# Minibinder design against BolA-like protein 3

The target is BolA-like protein 3 from *Perkinsus olseni*.

Target sequence: MSVQQEVERRAREHFTSATAIDVVDMGSECSGAKLALLVVDPSFEGMPTIKRHREVQGVMKDLLDSGELHALSLQTLTPAQWEKKQAQ

Starting binder: SEELLRELKRVLEILKGNPGDSLAMILLRRKMERLREAAKGEPRMARRFRELIDEFLEEVRREGFKKAVEKYGDRFVEKLSRAVDEALAQ

Structure prediction before any mutation:
Amino acid sequence: MSVQQEVERRAREHFTSATAIDVVDMGSECSGAKLALLVVDPSFEGMPTIKRHREVQGVMKDLLDSGELHALSLQTLTPAQWEKKQAQ
Amino acid sequence: SEELLRELKRVLEILKGNPGDSLAMILLRRKMERLREAAKGEPRMARRFRELIDEFLEEVRREGFKKAVEKYGDRFVEKLSRAVDEALAQ
């Protein structure tokens, strides 16, 4: 299983109420994966972005620590925020 | 599919102004996958779209997203637009 597939698997296991989860390869000349992760989840309502990111980074901690995941760009949105971004 | 291509071009224009924007990359990938799915019933078009999308994504893997957009953004949009035009002419 690739690092990308493992990140997606973990995100889906942790965010069981998510309405959207996407992982894309951002590409890198460096070793280790450079990924972007979208999580659209109702639980983010009222939660500041830094707290949302800490939760996701916690789920991926050992991958980040080992360097298998070199960098992770996060998009953590409520369903309303996601709907607004898609309309733009 | 014409509307989807128009939105893809708009996302690529945003990327040229904001090459490190992960949200724009996610939106781009989703629109590309929708375009591939829309072409599924047209084997020649689906093959051409797959080739174009795979070529761009391989450049992203090799050079990183920022460099891929800077190097291939206009060419990729032009090639994709041409493929759509050819499909609509048939």
């Amino acid at each position: 299983m690739s690092v990308q597939q493992e990140v997606e698997r973990r995100a889906r296991e942790h965010f069981t109420s998510a309405t959207a989860i996407d992982v894309v390869d951002m590409g890198s000349e460096c070793s280790g994966a450079k990924l972007a992760l979208l999580v659209v989840d109702p639980s983010f309502e009222g939660m500041p972005t830094i707290k949302r990111h800490r939760e996701v980074q916690g789920v991926m901690k050992d991958l980040l620590d080992s360097g298998e995941l070199h960098a992770l760009s996060l998009q953590t949105l409520t369903p309303a925020q996601w709907e607004k971004k898609q309309a733009q | 599919s014409e509307e989807l291509l128009r939105e893809l071009k708009r996302v690529l224009e945003i990327l040229k102004g904001n090459p490190g924007d992960s949200l724009a990359m996610i939106l781009l990938r989703r629109k590309m996958e929708r375009l591939r799915e829309a072409a599924k019933g047209e084997p020649r078009m689906a093959r051409r779209f797959r080739e174009l999308i795979d070529e761009f994504l391989e450049e992203v893997r090799r050079e990183g997203f920022k460099k891929a957009v800077e190097k291939y953004g206009d060419r990729f949009v032009e090639k994709l637009s041409r493929a759509v035009d050819e499909a609509l002419a048939q």

All structures and binding effects described here are computed predictions, not laboratory measurements.

## Round 1: Ile26Tyr + Gly64Ser

Ile26Tyr + Gly64Ser reduces predicted binding, so the starting design remains the baseline. Ile26, in the binder's helix 2, packs against Leu38 on a target strand, while Gly64 lies in a loop with no lasting target contact. The variant has no reliable modelled placement. Tyrosine may be too bulky for this spot, but the two effects cannot be separated.

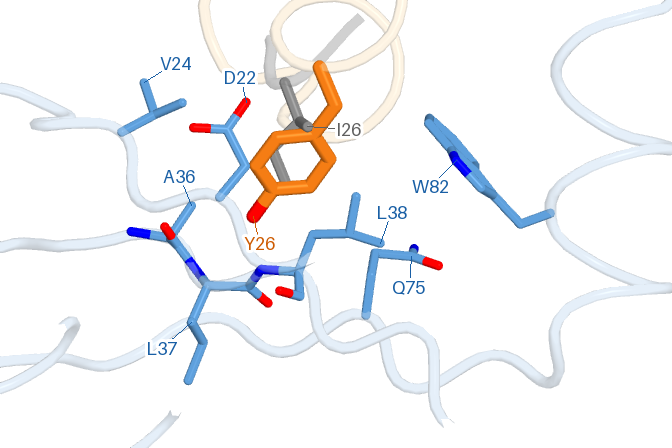
Ile26Tyr near target Val24, Ala36 and Leu38, with the old side chain in gray, the new one in orange and target residues in blue. Only one of the repeated predictions is pictured each time, with dashes for its possible hydrogen bonds; only those that persist from model to model count as bonds in the text.

## Round 2: Leu23Tyr + Glu63Tyr

With Leu23Tyr + Glu63Tyr, the binder is predicted to bind more weakly, and neither replacement is kept. Leu23 in helix 2 rests against target Gln75 and Lys85, whereas Glu63 in helix 3 has no steady partner. How the variant docks is uncertain, though the loss of an existing contact makes position 23 the likelier cause.

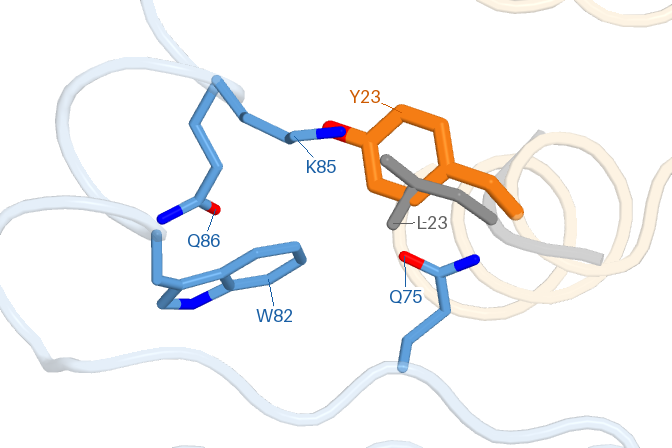
Leu23Tyr beside target Gln75, Trp82 and Lys85.

## Round 3: Met25Tyr + Arg30Lys + Glu59Arg + Arg61His

Predicted binding is improved by Met25Tyr + Arg30Lys + Glu59Arg + Arg61His, and all four enter the baseline. In helix 2, Tyr25 keeps the methionine's packing on target Met26, extends it to Val24 and hydrogen-bonds to the backbone of Asp25. Lys30, like the arginine before it, forms a salt bridge with target Asp22 and leans on Trp82.

In helix 3, Arg61 has no steady contact, but His61 hydrogen-bonds to target Asp25 and makes a backbone-to-backbone hydrogen bond with Ser28. Position 59 stays out of contact. The new interactions at 25 and 61 plausibly explain the gain, although neither is tested alone.

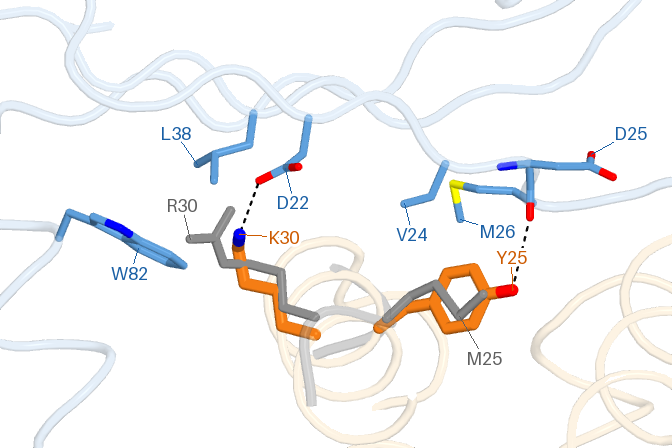
Arg30Lys and Met25Tyr with target Asp22, Val24, Asp25, Met26 and Trp82.

## Round 4: Leu23Ser + Leu27Glu + Arg34Gln + Phe65Tyr

Leu23Ser + Leu27Glu + Arg34Gln + Phe65Tyr sharply reduces predicted binding and is dropped. In the baseline, Leu23 packs on target Gln75 and Lys85, Leu27 lies against Trp82, and Arg34 grazes Gln86. Phe65, in helix 4, packs on target Met26 and shares a backbone hydrogen bond with it. No dependable complex emerges for the variant, perhaps because making both leucines polar removes much of the hydrophobic face of helix 2.

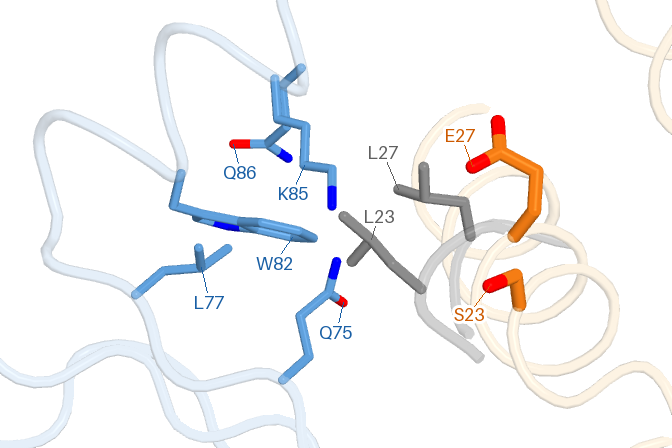
Leu23Ser and Leu27Glu near target Gln75, Trp82 and Lys85.

## Round 5: Lys31Val + Val84Ile

Lys31Val + Val84Ile is predicted to bind more tightly and becomes the baseline. Neither position 31 in helix 2 nor position 84 in helix 4 holds a steady target contact before or after, so the contacts do not explain the gain.

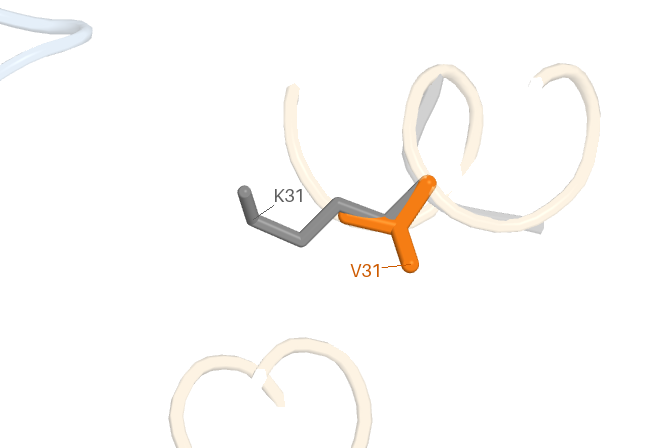
Lys31Val, with no target residue near enough to be drawn.

## Round 6: Arg10Trp + Leu23Val + Ile26Val + Leu27Gly

After Arg10Trp + Leu23Val + Ile26Val + Leu27Gly, predicted binding is greatly reduced and the baseline stands. Arg10 in helix 1 hydrogen-bonds to the backbone of target Gln88. Leu23 contacts target Gln75 and Lys85, Ile26 sits on Val24, Ala36 and Leu38, and Leu27 meets Trp82. The variant cannot be placed with confidence. Shrinking all three hydrophobic side chains probably leaves gaps, and glycine may also destabilize the helix.

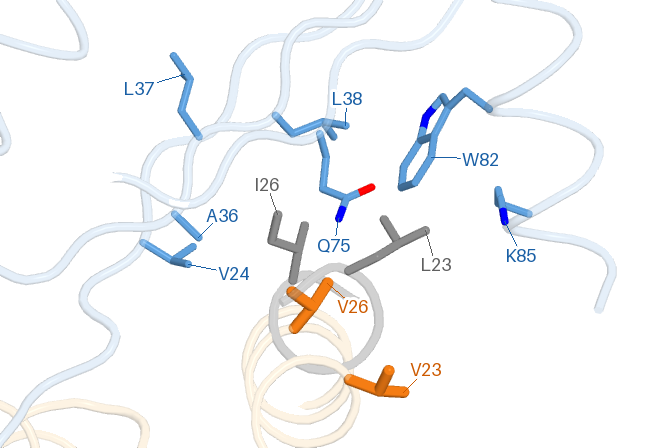
Leu23Val and Ile26Val, overlaid on the earlier design's pose, near target Val24, Leu38, Gln75 and Lys85.

## Round 7: Ser22Asn + Lys67Gly

The pair Ser22Asn + Lys67Gly is predicted to bind much more weakly and is discarded. Both original residues make polar contacts: Ser22 in helix 2 hydrogen-bonds to target Gln75, and Lys67 in helix 4 forms a salt bridge with Glu29. The variant's position on the target is unresolved. Glycine cannot make the salt bridge, and asparagine may not reproduce serine's hydrogen-bond geometry.

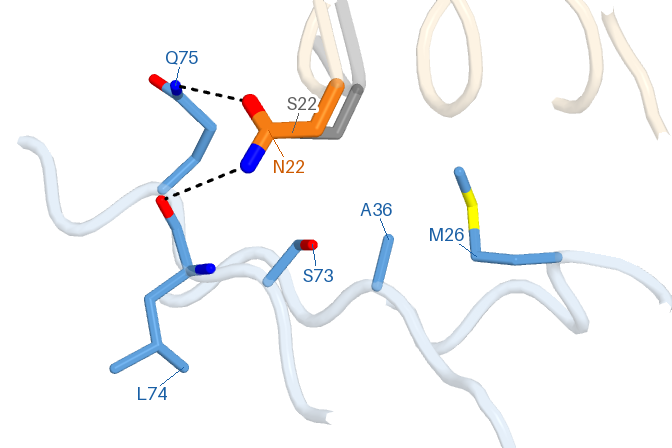
Ser22Asn near target Met26, Ser73 and Gln75.

## Round 8: Val31Lys + Glu63Gln

Val31Lys + Glu63Gln improves predicted binding and is carried forward, restoring the original Lys31 while Ile84 stays. Position 31 still has no steady contact, and Gln63 only brushes target Ser28 and Glu29, as Glu63 does. Removing a negative charge near Glu29 may ease repulsion, but the contacts themselves show no difference.

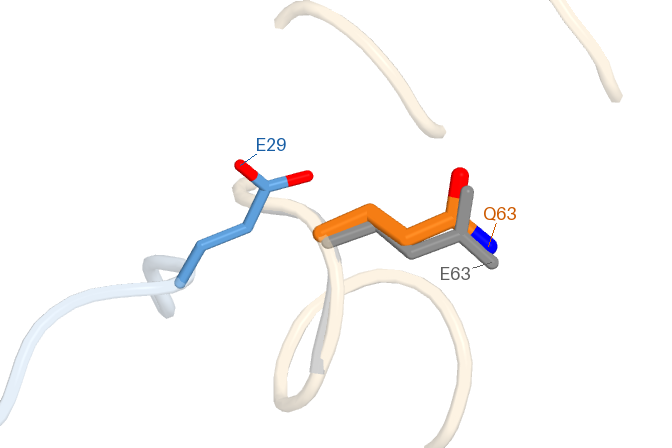
Glu63Gln next to target Glu29.

## Round 9: Arg29Lys

Predicted binding is reduced by Arg29Lys, so arginine stays. Both side chains pack from helix 2 onto target Val24, but in the variant Ile26 loses touch with target Ala36. Since the charge is the same, arginine's length or flat guanidinium group may help seat the helix.

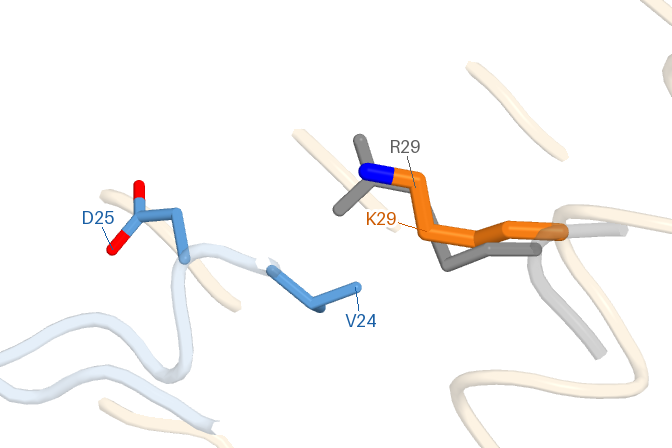
Arg29Lys beside target Val24 and Asp25.

## Round 10: Leu23Glu + Gly64Trp

Leu23Glu + Gly64Trp brings a large reduction in predicted binding and is not adopted. Glu23 still packs on target Gln75 and trades leucine's packing on Lys85 for a salt bridge. Trp64 presses on target Asp25 and Gly27, where glycine only skims the Met26 to Ser28 loop.

The binder shifts, forming new contacts from Leu27 to target Lys85, Arg29 to Asp22, and Lys31 to the Gln86 backbone. It loses the hydrogen bonds from Ser22 to target Gln75 and His61 to Asp25, along with the Lys30 salt bridge to Asp22. The new contacts apparently do not make up for the displaced ones.

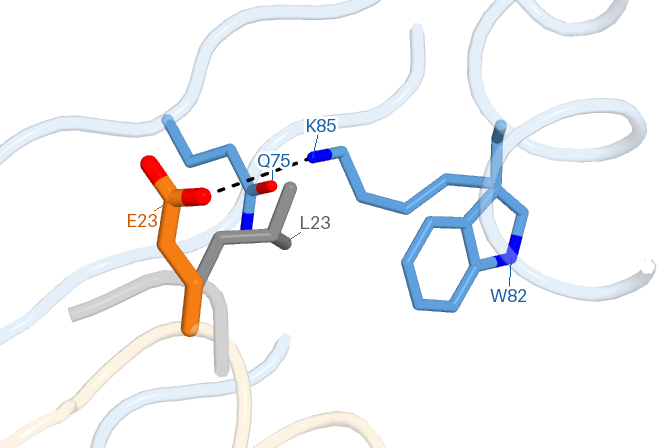
Leu23Glu with target Gln75, Trp82 and Lys85.

## Round 11: Leu23Phe

With Leu23Phe alone, the design is predicted to bind far more weakly, and leucine is retained. The ring keeps the contacts with target Gln75 and Lys85 and also reaches Trp82, so lost contacts are not the explanation. The site may suit leucine's particular shape better than a larger, rigid ring.

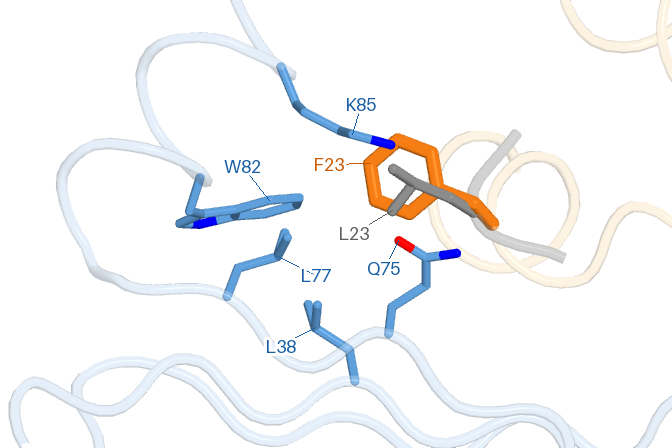
Leu23Phe among target Gln75, Leu77, Trp82 and Lys85.

## Round 12: Ser22Arg + Arg62Val

Ser22Arg + Arg62Val strongly reduces predicted binding, leaving the baseline as it is. Arg22 gives up serine's hydrogen bond to target Gln75, instead packing on Met26 and Ser73 and hydrogen-bonding to the latter. Binder Ile26 also comes away from target Val24. Position 62 in helix 3 only grazes target Ser28 and Glu29 either way, which suggests the long side chain at 22 is the main disturbance.

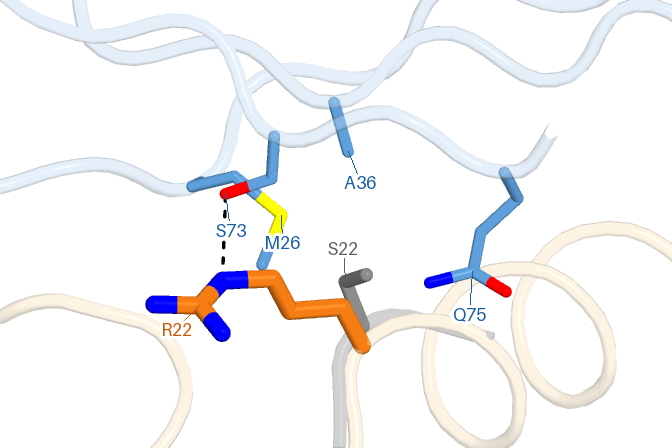
Ser22Arg near target Met26, Ser73 and Gln75.

## Round 13: Ile26Met

Predicted binding is much reduced with Ile26Met, which is set aside. Isoleucine here packs on target Val24, Ala36, Leu38 and Gln75. Methionine exchanges the Gln75 contact for Leu37, and binder Lys30 loses its salt bridge to target Asp22. A compact, branched side chain may hold helix 2 on these strands better than a long, flexible one.

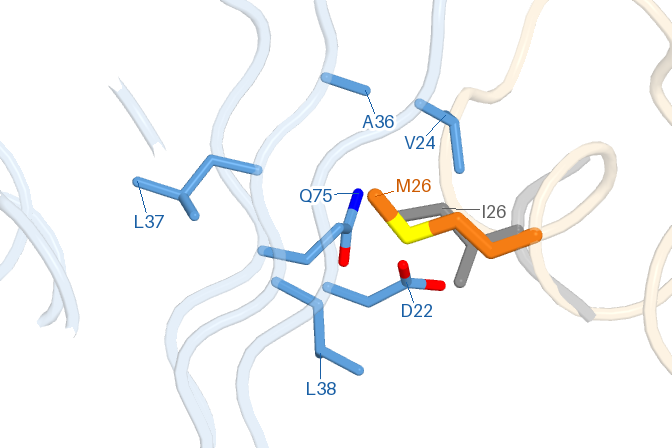
Ile26Met over target Val24, Ala36, Leu37 and Leu38.

## Round 14: Lys30Arg + Val60His + Gly64Tyr + Phe65Asn

The combination Lys30Arg + Val60His + Gly64Tyr + Phe65Asn is predicted to bind far more weakly and is not kept. Arg30 preserves the contacts with target Asp22 and Trp82. His60 loses valine's light touch on target Asp25 to Ser28, and Asn65 loses both the packing and the backbone bond to Met26. Tyr64, replacing a glycine that skims that loop, packs on target Met26 and bonds backbone to backbone with Asp25.

The binder moves: Ile26 gains target Asp22 but loses Ala36, Leu27 and Lys31 reach Gln86, Ser22 releases Gln75, and Arg29 leaves Val24. As in round 10, a bulky residue at 64 accompanies a shift, hinting that this loop position needs to stay small.

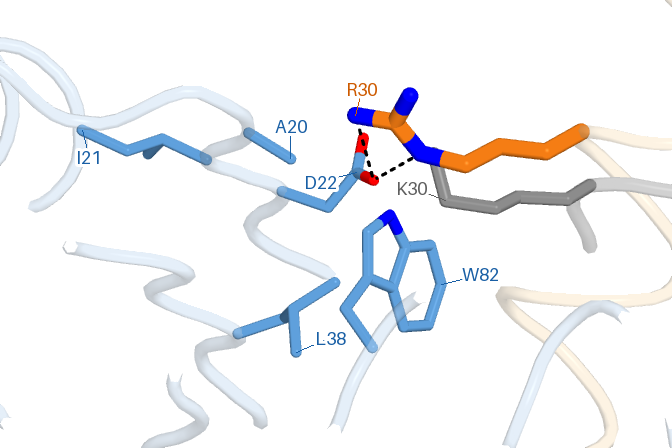
Lys30Arg near target Asp22, Leu38 and Trp82.

## Round 15: Ser22Asn + Leu23Tyr

Ser22Asn + Leu23Tyr reduces predicted binding by a wide margin, and the baseline is unchanged. It alters both the serine that hydrogen-bonds to target Gln75 and the leucine that packs on Gln75 and Lys85. As in the earlier rounds containing either replacement, no trustworthy binding arrangement is found.

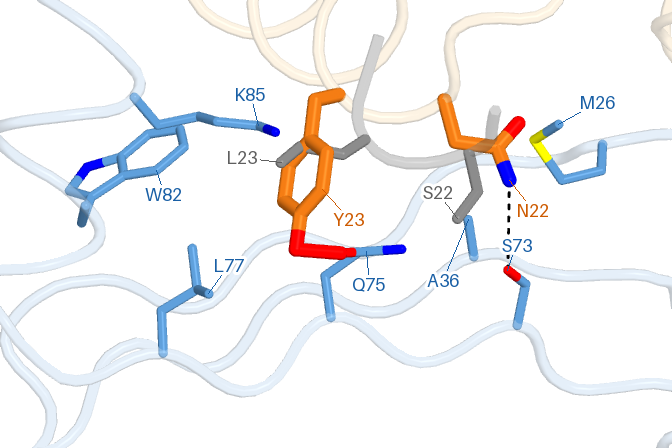
Leu23Tyr and Ser22Asn around target Ser73, Gln75 and Lys85.

## Round 16: Leu23Phe + Tyr25Phe + Lys30Ile + Lys67Val

For Leu23Phe + Tyr25Phe + Lys30Ile + Lys67Val, predicted binding is greatly reduced, and none is retained. Phe23 again adds target Trp82 to its contacts, and Phe25 packs on Val24 and Met26 as tyrosine does. Ile30 still touches target Trp82, but the salt bridges from 30 to Asp22 and from 67 to Glu29 disappear. Binder Ser22 also loses target Gln75, and Ile26 loses Val24. Because Leu23Phe is costly alone, the salt bridges' share of the loss is unclear.

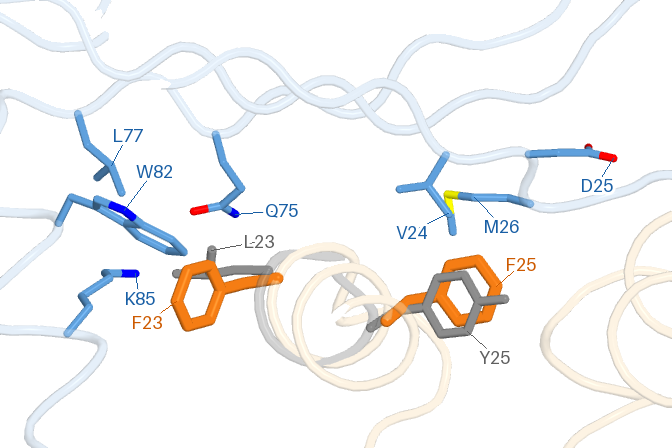
Leu23Phe and Tyr25Phe with target Val24, Met26, Gln75, Trp82 and Lys85.

## Round 17: Ser22Pro + Gly73Ala

Ser22Pro + Gly73Ala is predicted to bind much more weakly and goes no further. Proline packs on target Met26 and Ser73 but has no hydroxyl to hydrogen-bond with Gln75. Binder position 73, in helix 4, has no steady contact in either form, so the missing hydrogen bond is the more direct explanation.

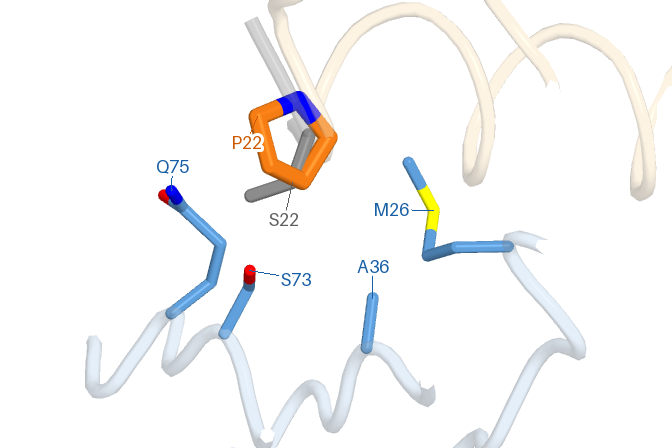
Ser22Pro near target Met26, Ser73 and Gln75.

## Round 18: Arg29Gln

Arg29Gln causes a large reduction in predicted binding, so the baseline keeps Arg29. Glutamine still packs on target Val24, and Phe65 gains a backbone hydrogen bond to Asp25. However, Tyr25 loses target Val24, and His61 loses its bonds to Asp25 and Ser28. With lysine costing less than glutamine, both arginine's shape and its charge near the acidic target strand may matter.

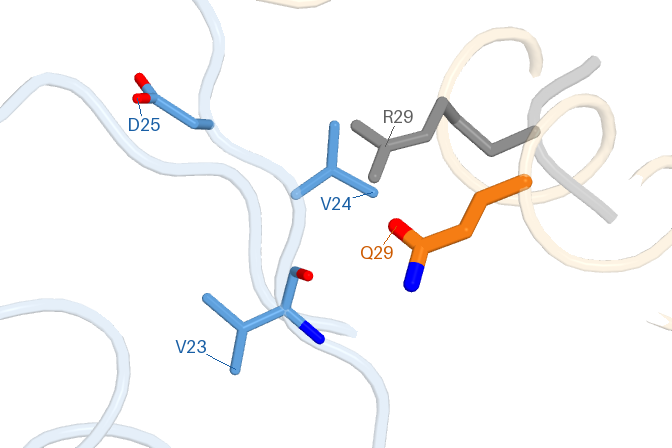
Arg29Gln beside target Val23, Val24 and Asp25.

## Round 19: Phe65Met

With Phe65Met, predicted binding is improved, and the variant becomes the baseline. Methionine keeps the packing and the backbone-to-backbone hydrogen bond with target Met26. Its flexibility may allow a closer fit, though the contacts are the same and do not establish why.

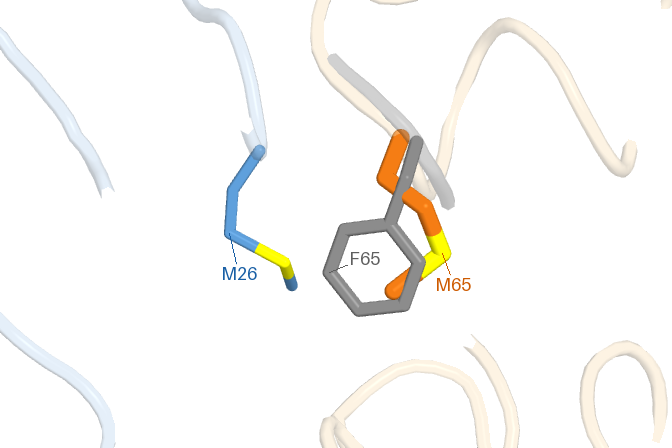
Phe65Met against target Met26.

## Final design

The round 19 design is the best overall, with a confidently modelled interface and predicted binding greatly improved over the start. It carries Met25Tyr + Arg30Lys + Glu59Arg + Arg61His + Glu63Gln + Phe65Met + Val84Ile.

Final binder: SEELLRELKRVLEILKGNPGDSLAYILLRKKMERLREAAKGEPRMARRFRELIDEFLERVHRQGMKKAVEKYGDRFVEKLSRAIDEALAQ

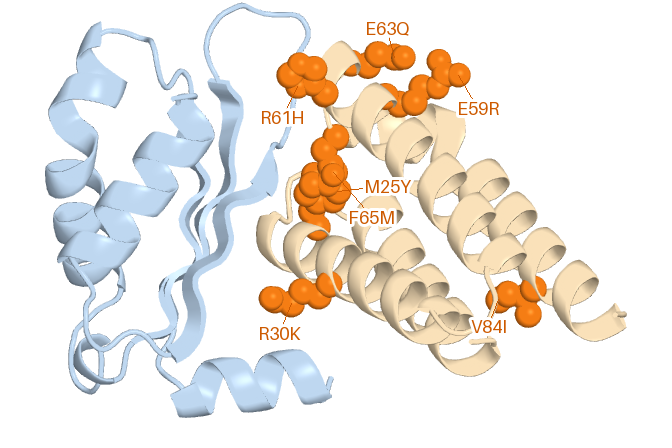
The whole final complex, with the target in pale blue, the binder in pale orange and side chains that differ from the start as orange spheres.

## What the target wants from a binder

The predictions favor a closely fitted helix 2: Leu23 against target Gln75 and Lys85, branched Ile26 on Val24 and Leu38, and hydrophobic Leu27 on Trp82. Around these, they favor small, polar Ser22 bonding to target Gln75, aromatic Tyr25 over Val24 and Met26, arginine at 29 on Val24, and a positive charge at 30 for Asp22. Single replacements support the choices at 23, 26 and 29; the rest are inferred from contacts and combined changes.

Along target Asp25 to Glu29, the favored arrangement has Val60 and Met65 packing on Met26, His61 hydrogen-bonding to Asp25 and Ser28, and Lys67 pairing with Glu29, with neutral Gln63 nearby.

The predictions argue against aromatic rings at 23, methionine at 26, and lysine or glutamine at 29. Less directly, they disfavor replacing Ser22, making the hydrophobic face smaller or polar, removing the salt bridges, and adding bulk at Gly64. Extra contacts alone are a poor guide, since several variants gain them and are still predicted to bind more weakly.